The target is a nucleotidyltransferase family protein from a Clostridia bacterium.

Target sequence: MQFSSSDNQKLIDIAQKHGVIKIFLFGSFARGEAHQSSDLDVLVEFETGRSLFDLVRLERQLKEELGLNVDVVTPNSLHPLIRERVMAEKVLVL

Starting nanobody, numbered sequentially along the chain: QVQLVESGGGLVQAEGSLRLSCLVSGDTQIVILIGWYRQAPGKQREFVARILYDGTTNYADSVRGRFTISKDNSKKTLYLQMGSLQPEDTAVYYCRLRRLETYWGQGTQVTVSS

Structure prediction before any mutation:
């Protein structure tokens, strides 16, 4: 399952409304291994002053617009071993 | 090979409290997050609360201030303390753990009567 250019634009547009300044994909979508039931794994960096409430609202809106289960995380929230894997496989979106 | 078993659900009157538990067994190395979701009849499963690796907690707007998520790593148990319960909190509550794959429990029913 591939992420279309339209899907990328939706992701960018929605995330920027929530104060996101960097977006990466990781996990199965970044590795090209995604299936219809795969989670969309999104690593984001927020502008200064944004709260964890923005993260939850962002995640909900992405699920509604993309029709996928979405996990939105930040770099500091990741387990160090997962962080290493994410940094090696991440794909820049924004 | 991770298994999640929820417990603590039941029938409770409005404004009451319940504490849900989720026992985690199996290989729990390299966990990204663990949390709770719920599904009311005829609705899609929705996010309730989660704990990330760094201890950061997130809550859905509908439960913020009323529910508290916590974990006890020594008992491999995730908790959801639910207070000020309302009939709209009626749902099957699911534990979810994310590693490389996503694992779900089978759910525990919470019913809040008016």
């Amino acid at each position: 399952m591939q992420f279309s250019s339209s899907d990328n634009q939706k992701l960018i547009d929605i995330a920027q409304k929530h104060g996101v300044i960097k977006i990466f994909l990781f996990g199965s979508f970044a590795r090209g291994e995604a299936h219809q039931s795969s989670d969309l794994d999104v690593l984001v960096e927020f502008e200064t002053g944004r709260s964890l409430f923005d993260l939850v609202r962002l995640e909900r809106q992405l699920k509604e617009e993309l029709g996928l289960n979405v996990d939105v995380v930040t770099p500091n929230s990741l387990h160090p071993l997962i962080r290493e894997r994410v940094m090696a496989e991440k794909v820049l979106v924004l | 090979q991770v298994q999640l078993v929820e417990s603590g659900g039941g029938l409770v009157q409005a404004e009451g409290s319940l504490r849900l538990s989720c026992l985690v067994s199996g290989d729990t190395q390299i966990v990204i997050l663990i949390g709770w979701y719920r599904q009311a009849p005829g609705k899609q499963r929705e996010f309730v609360a989660r704990i990330l690796y760094d201890g950061t907690t997130n809550y859905a707007d509908s439960v913020r201030g009323r529910f508290t998520i916590s974990k006890d790593n020594s008992k491999k148990t995730l908790y959801l303390q639910m207070g000020s319960l309302q009939p709209e909190d009626t749902a099957v509550y699911y534990c979810r753990l994310r590693r490389l794959e996503t694992y779900w429990g089978q759910g525990t029913q919470v019913t809040v009567s008016s």

Every structure and binding outcome here is a computed prediction, and none comes from an assay.

## Mutant 1

The CDR2 mutation p.Tyr53Glu is expected to make a weaker binder than the template, the best design so far (here the starting nanobody). Tyr53 lies against the target's Leu78, His79 and Pro80, whereas the mutant cannot be placed reliably. A charged carboxylate is probably a poor substitute for a broad ring on this surface.

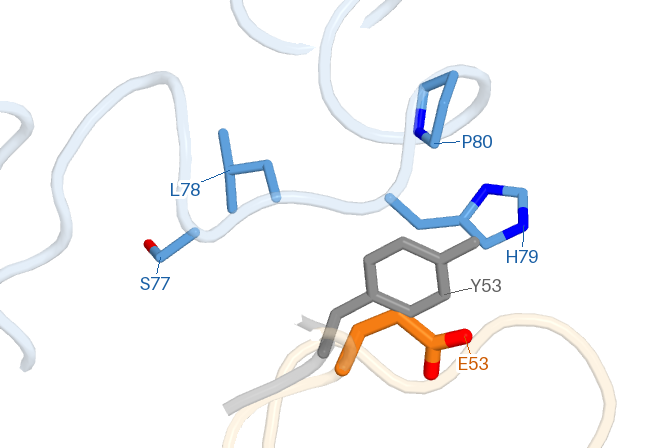
The site of p.Tyr53Glu with target residues Ser77 to Pro80, showing the old side chain in gray, the new one in orange and the target in blue. Only one of the repeated predictions is pictured each time, with dashes for its possible hydrogen bonds; some don't hold up in repeat predictions, and the text doesn't count them.

## Mutant 2

Also in CDR2, p.Leu52Ile is predicted to be harmful. The binder's Leu52 only grazes the target's Ser77, yet with isoleucine the model finds no dependable binding mode. So marginal a contact does not explain the loss.

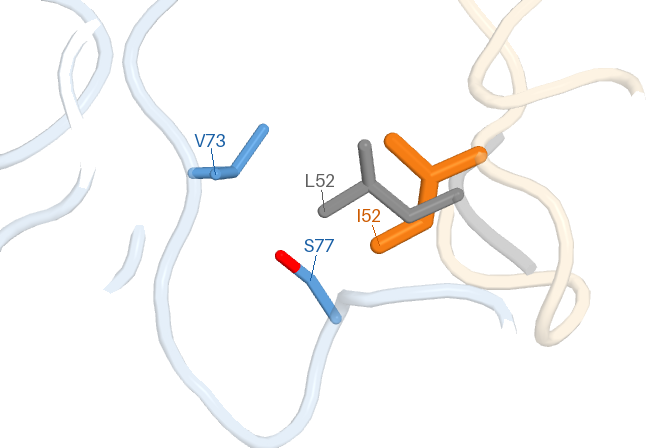
The mutation p.Leu52Ile beside the target's Val73 and Ser77.

## Mutant 3

With p.Asp54Thr, the nanobody is less likely to bind, by the model. Asp54 in CDR2 just brushes the target's Asn76 and Ser77, and the mutant's placement is uncertain. Aspartate often stabilizes tight turns, so the cost may lie in loop shape.

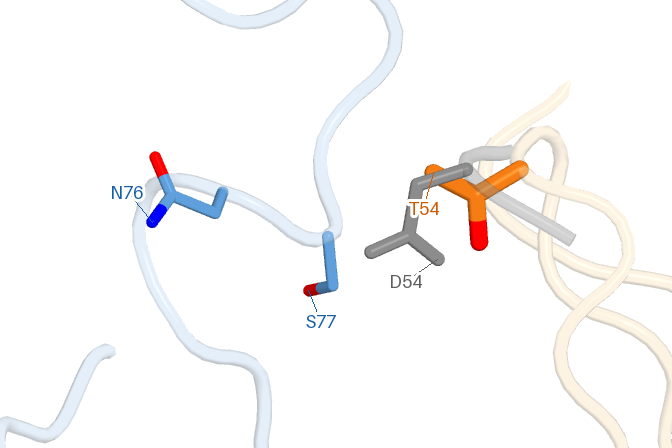
The mutation p.Asp54Thr near the target's Asn76 and Ser77.

## Mutant 4

The mutation p.Thr57Ala is predicted to be harmless, with no clear benefit. This CDR2 threonine has no consistent partner, and alanine only skims the target's Leu52. The template is unchanged.

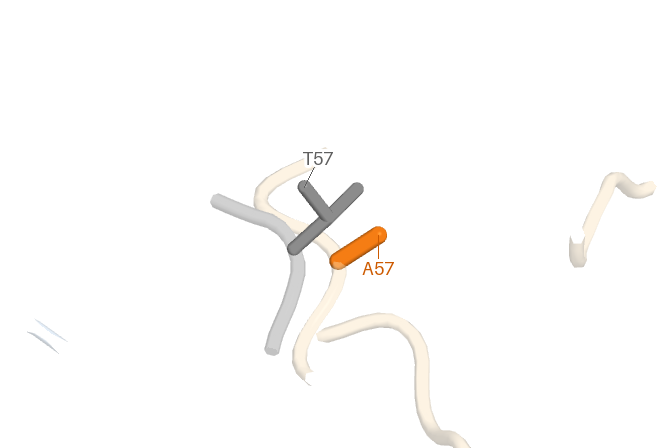
The mutation p.Thr57Ala, with no target residue close enough to draw.

## Mutant 5

In CDR3, p.Arg98Lys is expected to enhance affinity greatly. Arginine forms salt bridges with the target's Asp41 and Asp71. Lysine keeps these, adds Asp39 and rests against Asp71, suggesting that its compact charged tip fits among the carboxylates better than a flat guanidinium group.

Elsewhere, the binder's Ile32 gains the target's Phe26 and its Tyr53 gains Ser77, while its Ile30 leaves Leu81. This mutant becomes the template.

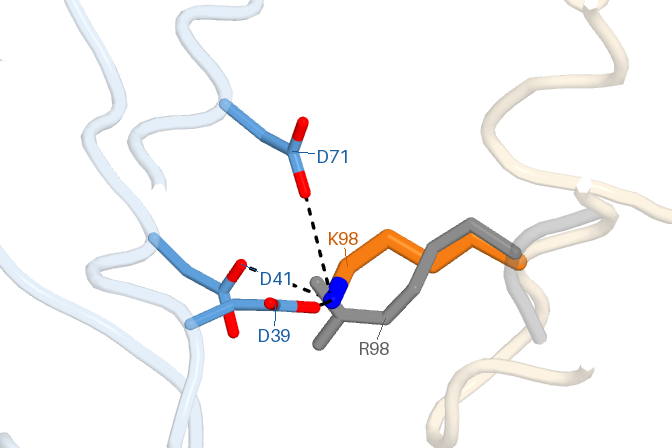
The mutation p.Arg98Lys with the target's Asp39, Asp41 and Asp71.

## Mutant 6

The CDR2 charge reversal p.Arg50Glu is predicted to be very harmful. Arg50 pairs with the target's Glu59, and the mutant has no trustworthy docking position. Replacing that attraction with repulsion is the likely cause.

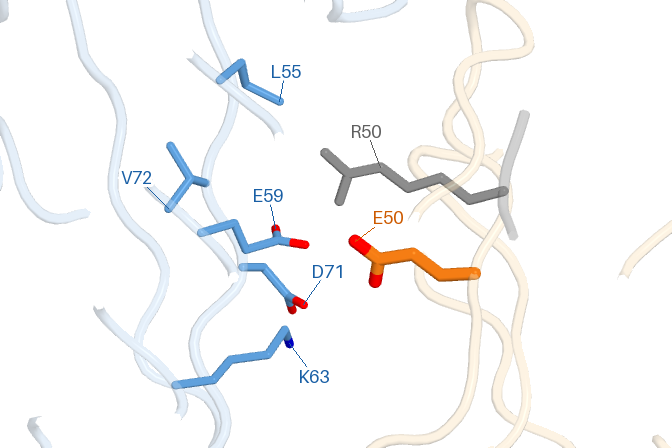
The mutation p.Arg50Glu with target residues including Glu59, Lys63 and Val72.

## Mutant 7

Together, p.Ile32Leu in CDR1 and p.Leu100Phe and p.Thr102Ser in CDR3 are expected to give a stronger binder. Leu32 keeps the target's Phe26 and trades Leu78 and Ile82 for Val73. Phe100 retains leucine's contact with the target's Arg85 and also reaches Ile82, while Ser102 preserves threonine's hydrogen bond to Asp39.

The binder's Ile30 regains the target's Leu81, although Tyr53 loses Ser77 and Lys98 keeps only its charge pairing with Asp71. Better nonpolar packing may explain the gain, but no single mutation can be credited. All three enter the template.

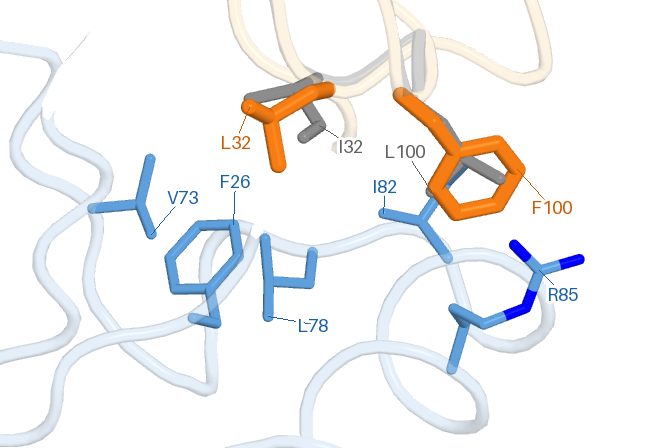
The mutations p.Ile32Leu and p.Leu100Phe with the target's Phe26, Val73, Leu78, Ile82 and Arg85.

## Mutant 8

Combining p.Ile30Leu (CDR1), p.Thr56Arg (CDR2) and p.Lys98Gln (CDR3) makes binding far less likely, by the model. In the template, Ile30 contacts the target's His79, Leu81 and Ile82, Thr56 meets its Leu52, and Lys98 pairs with its aspartates. The mutant yields no reliable complex. Losing the lysine's charge is a plausible cause, but the mutations' effects cannot be separated here.

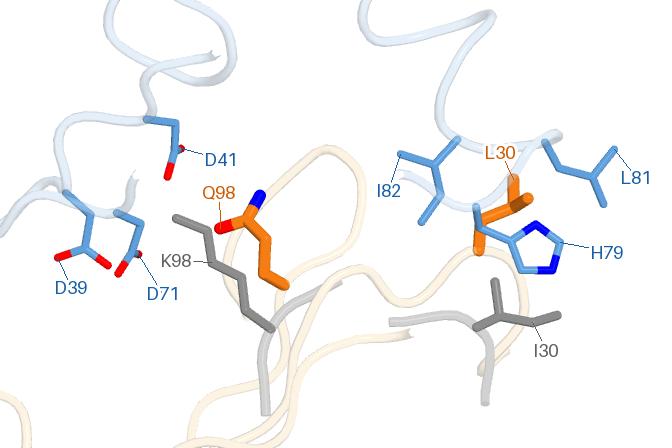
The mutations p.Ile30Leu and p.Lys98Gln with the target's Asp39, Asp41, Asp71, His79, Leu81 and Ile82.

## Mutant 9

The mutation p.Tyr53Met is expected to reduce affinity sharply. Where tyrosine spans the target's Leu78, His79 and Pro80, methionine reaches only His79. Hydrophobicity alone seems insufficient, perhaps because a flexible chain covers this patch less well than a ring.

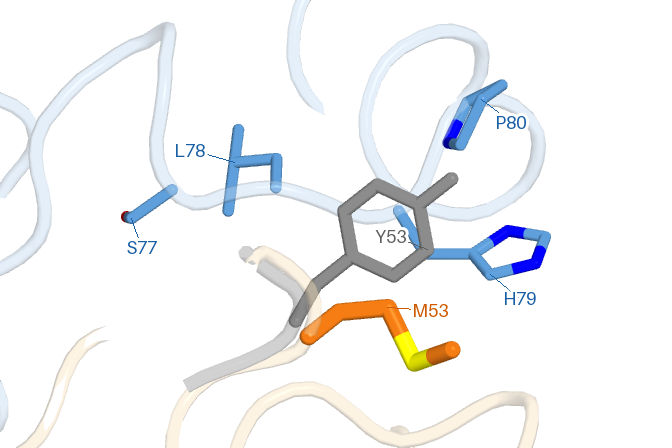
The mutation p.Tyr53Met with target residues Ser77 to Pro80.

## Mutant 10

A much weaker binder is expected from p.Leu32Tyr. Leucine sits against the target's Phe26 and Val73, whereas tyrosine lies on Leu78 and Ile82. The binder's neighboring Leu33 also loses the target's Asp71. The bulky, polar-tipped ring probably fits this nonpolar site poorly.

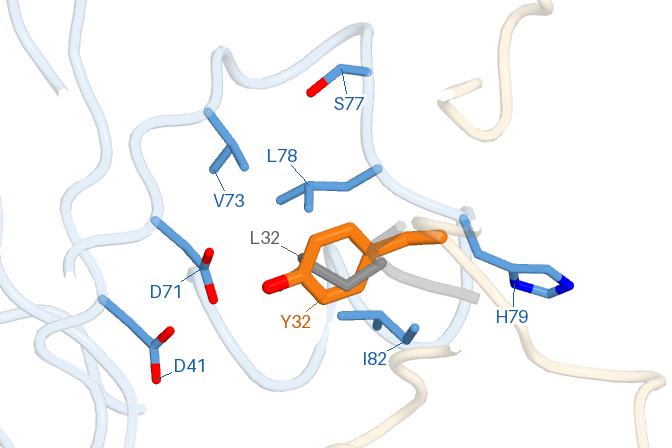
The mutation p.Leu32Tyr with target residues including Val73, Leu78 and Ile82.

## Mutant 11

The set p.Ile30Arg, p.Leu32Ile and p.Tyr53Trp is predicted to be harmful. Arg30 keeps the target's His79 but gives up Leu81 and Ile82. Ile32 holds Phe26 and exchanges Val73 for Leu78 and Ile82. Trp53 covers tyrosine's patch and adds Ser77, including a hydrogen bond between the backbones, and the binder's Lys98 again rests on Asp71.

Lost nonpolar contact at position 30 may outweigh these additions, though the combination leaves tryptophan's own effect unknown.

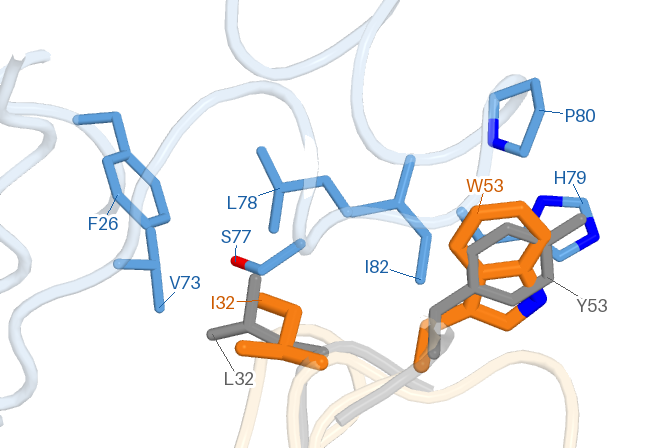
The mutations p.Tyr53Trp and p.Leu32Ile with the target's Phe26, Val73, Ser77 to Pro80 and Ile82.

## Mutant 12

By the model, p.Ile30Phe leaves the nanobody much less likely to bind. Phenylalanine touches the same target residues as isoleucine: His79, Leu81 and Ile82. The losses are elsewhere, as the binder's Leu32, Leu33 and Phe100 part from the target's Phe26, Asp71 and Ile82, respectively. A different shape at position 30 apparently unsettles neighboring contacts.

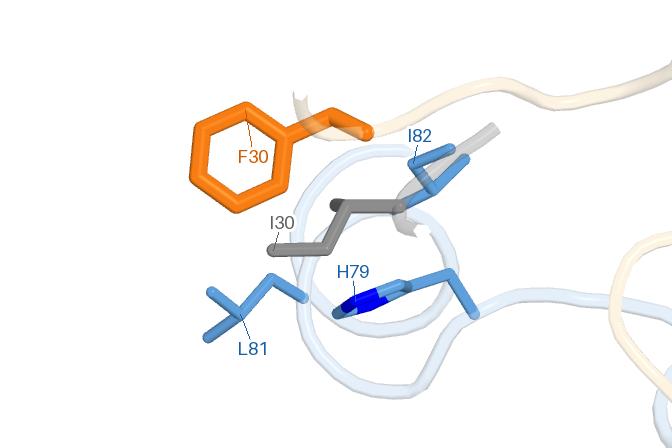
The mutation p.Ile30Phe with the target's His79, Leu81 and Ile82.

## Mutant 13

The mutation p.Tyr53Ile is expected to reduce affinity. Isoleucine keeps the target's Leu78 and His79 and picks up Ser77, but misses Pro80. Aromatic rings stack well on proline, so that loss may matter here, as with methionine.

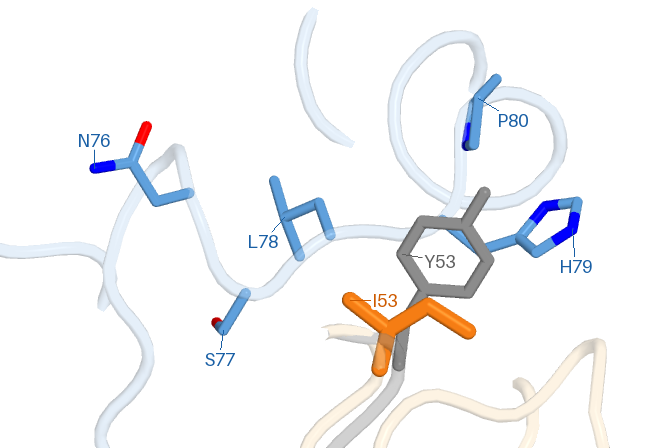
The mutation p.Tyr53Ile with target residues Asn76 to Pro80.

## Mutant 14

Reversing the charge with p.Lys98Glu is predicted to be severely harmful. Lysine's salt bridges to the target's Asp39, Asp41 and Asp71 are no longer possible, and the model cannot settle on a complex. Glutamate would presumably be repelled by this acidic cluster.

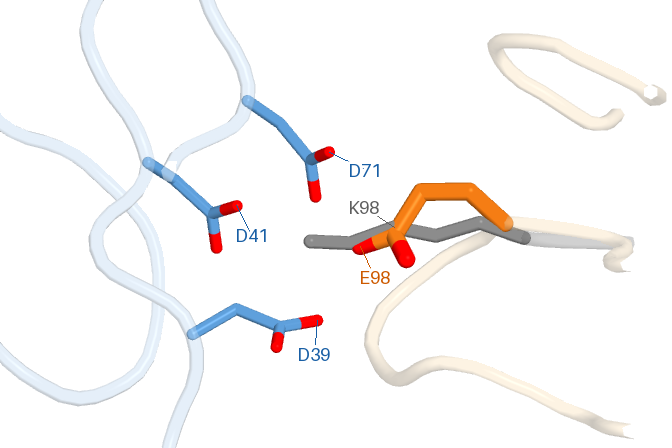
The p.Lys98Glu mutant laid onto the template's pose, with the target's Asp39, Asp41 and Asp71.

## Mutant 15

On its own, p.Ile30Leu is expected to make a far weaker binder. Leucine retains the target's Leu81 and Ile82 but not His79. The binder's Leu32 also loses the target's Phe26 and Val73, and its Phe100 loses Ile82. Since leucine and isoleucine are isomers, branching seems to matter more than size. This mutation could also have contributed to mutant 8's result.

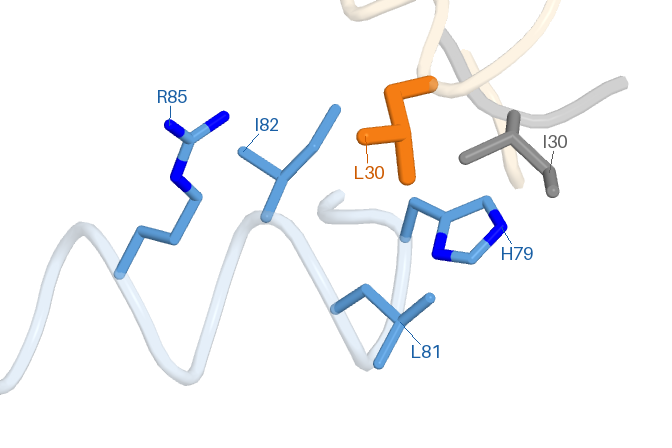
The mutation p.Ile30Leu with the target's His79, Leu81, Ile82 and Arg85.

## Mutant 16

In CDR2, p.Asn58Leu is predicted to be very helpful. Asparagine touches the target's Val56, and leucine contacts both Val56 and the target's Leu52. A nonpolar side chain probably suits this hydrophobic helix face better than an amide.

The binder's Tyr53 regains the target's Ser77. Meanwhile its Leu32 loses Val73, its Thr56 leaves the target's Leu52, and its Arg50 drops a hydrogen bond to the Val72 backbone. This mutant becomes the template.

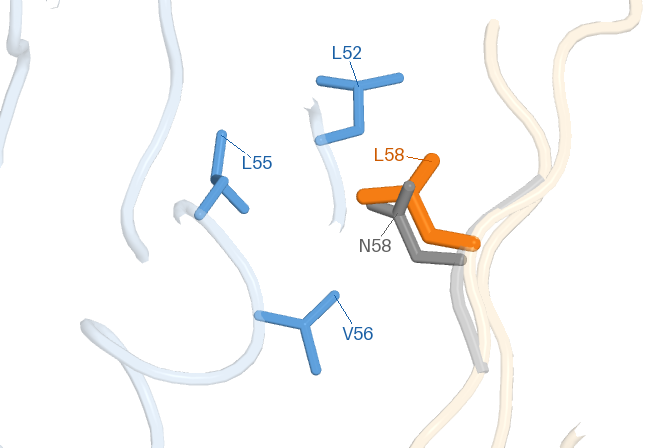
The mutation p.Asn58Leu with the target's Leu52, Leu55 and Val56.

## Mutant 17

Made together, p.Leu32Met, p.Tyr53Leu and the CDR3 mutation p.Arg96Tyr are expected to reduce affinity. Met32 adds the target's Val73 to leucine's Phe26 and Ile82, while the binder's Leu33 and Phe100 gain Val73 and Ile82, respectively. However, Leu53 keeps only His79 of the target's Ser77 to Pro80 stretch. Tyr96 lies against the target's Asp71 and hydrogen bonds to it, replacing arginine's salt bridges with Asp39 and Asp71. Losing the ring, the charge or both may be responsible.

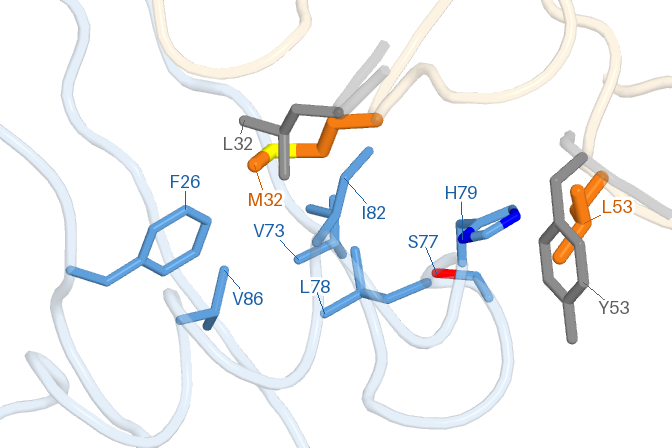
The mutations p.Leu32Met and p.Tyr53Leu with target residues including Phe26, Val73, His79 and Ile82.

## What the predictions favor

Mutant 16 is the best design overall, carrying p.Ile32Leu, p.Asn58Leu, p.Arg98Lys, p.Leu100Phe and p.Thr102Ser. Its interface is modelled with confidence, and it is expected to be a much stronger binder than the starting nanobody.

Final sequence: QVQLVESGGGLVQAEGSLRLSCLVSGDTQIVLLIGWYRQAPGKQREFVARILYDGTTLYADSVRGRFTISKDNSKKTLYLQMGSLQPEDTAVYYCRLKRFESYWGQGTQVTVSS

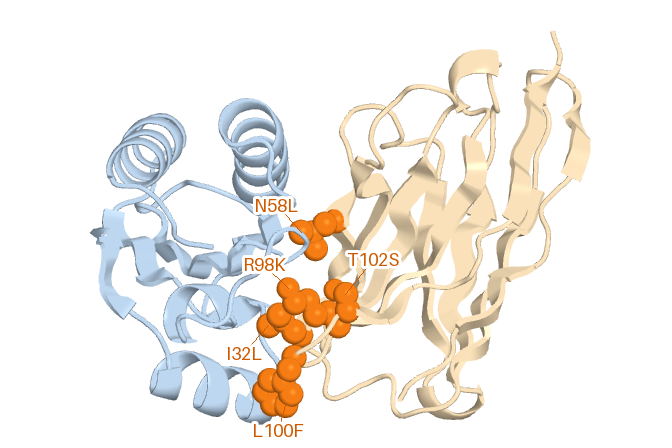
The whole final complex, with the target in pale blue, the binder in pale orange and the side chains that differ from the start as orange spheres.

The predictions favor positive charge facing the target's Asp39, Asp41 and Asp71, supplied by Arg96 and by lysine in preference to arginine at binder position 98. The binder's Arg50 should likewise stay opposite the target's Glu59. In the framework, Asp61 pairs with the target's Arg57, Phe47 covers Val56 and Arg45 makes a backbone hydrogen bond to Lys63, though these binder positions remain untested.

Nonpolar contacts appear to depend on shape. The model prefers isoleucine at binder position 30 against the target's His79, Leu81 and Ile82, an aliphatic residue at 32 against Phe26, tyrosine at 53 across Ser77 to Pro80, and leucine at 58 on the target's Leu52 and Val56. The binder's Phe100 on the target's Arg85 and Ser102 on Asp39 are supported only in combination with Leu32.

The predictions argue against glutamate at binder positions 50, 53 and 98, leucine or phenylalanine at 30, tyrosine at 32, and methionine or isoleucine at 53. They also favor keeping the binder's Leu52 and Asp54, whose light contacts understate the predicted cost of replacing them.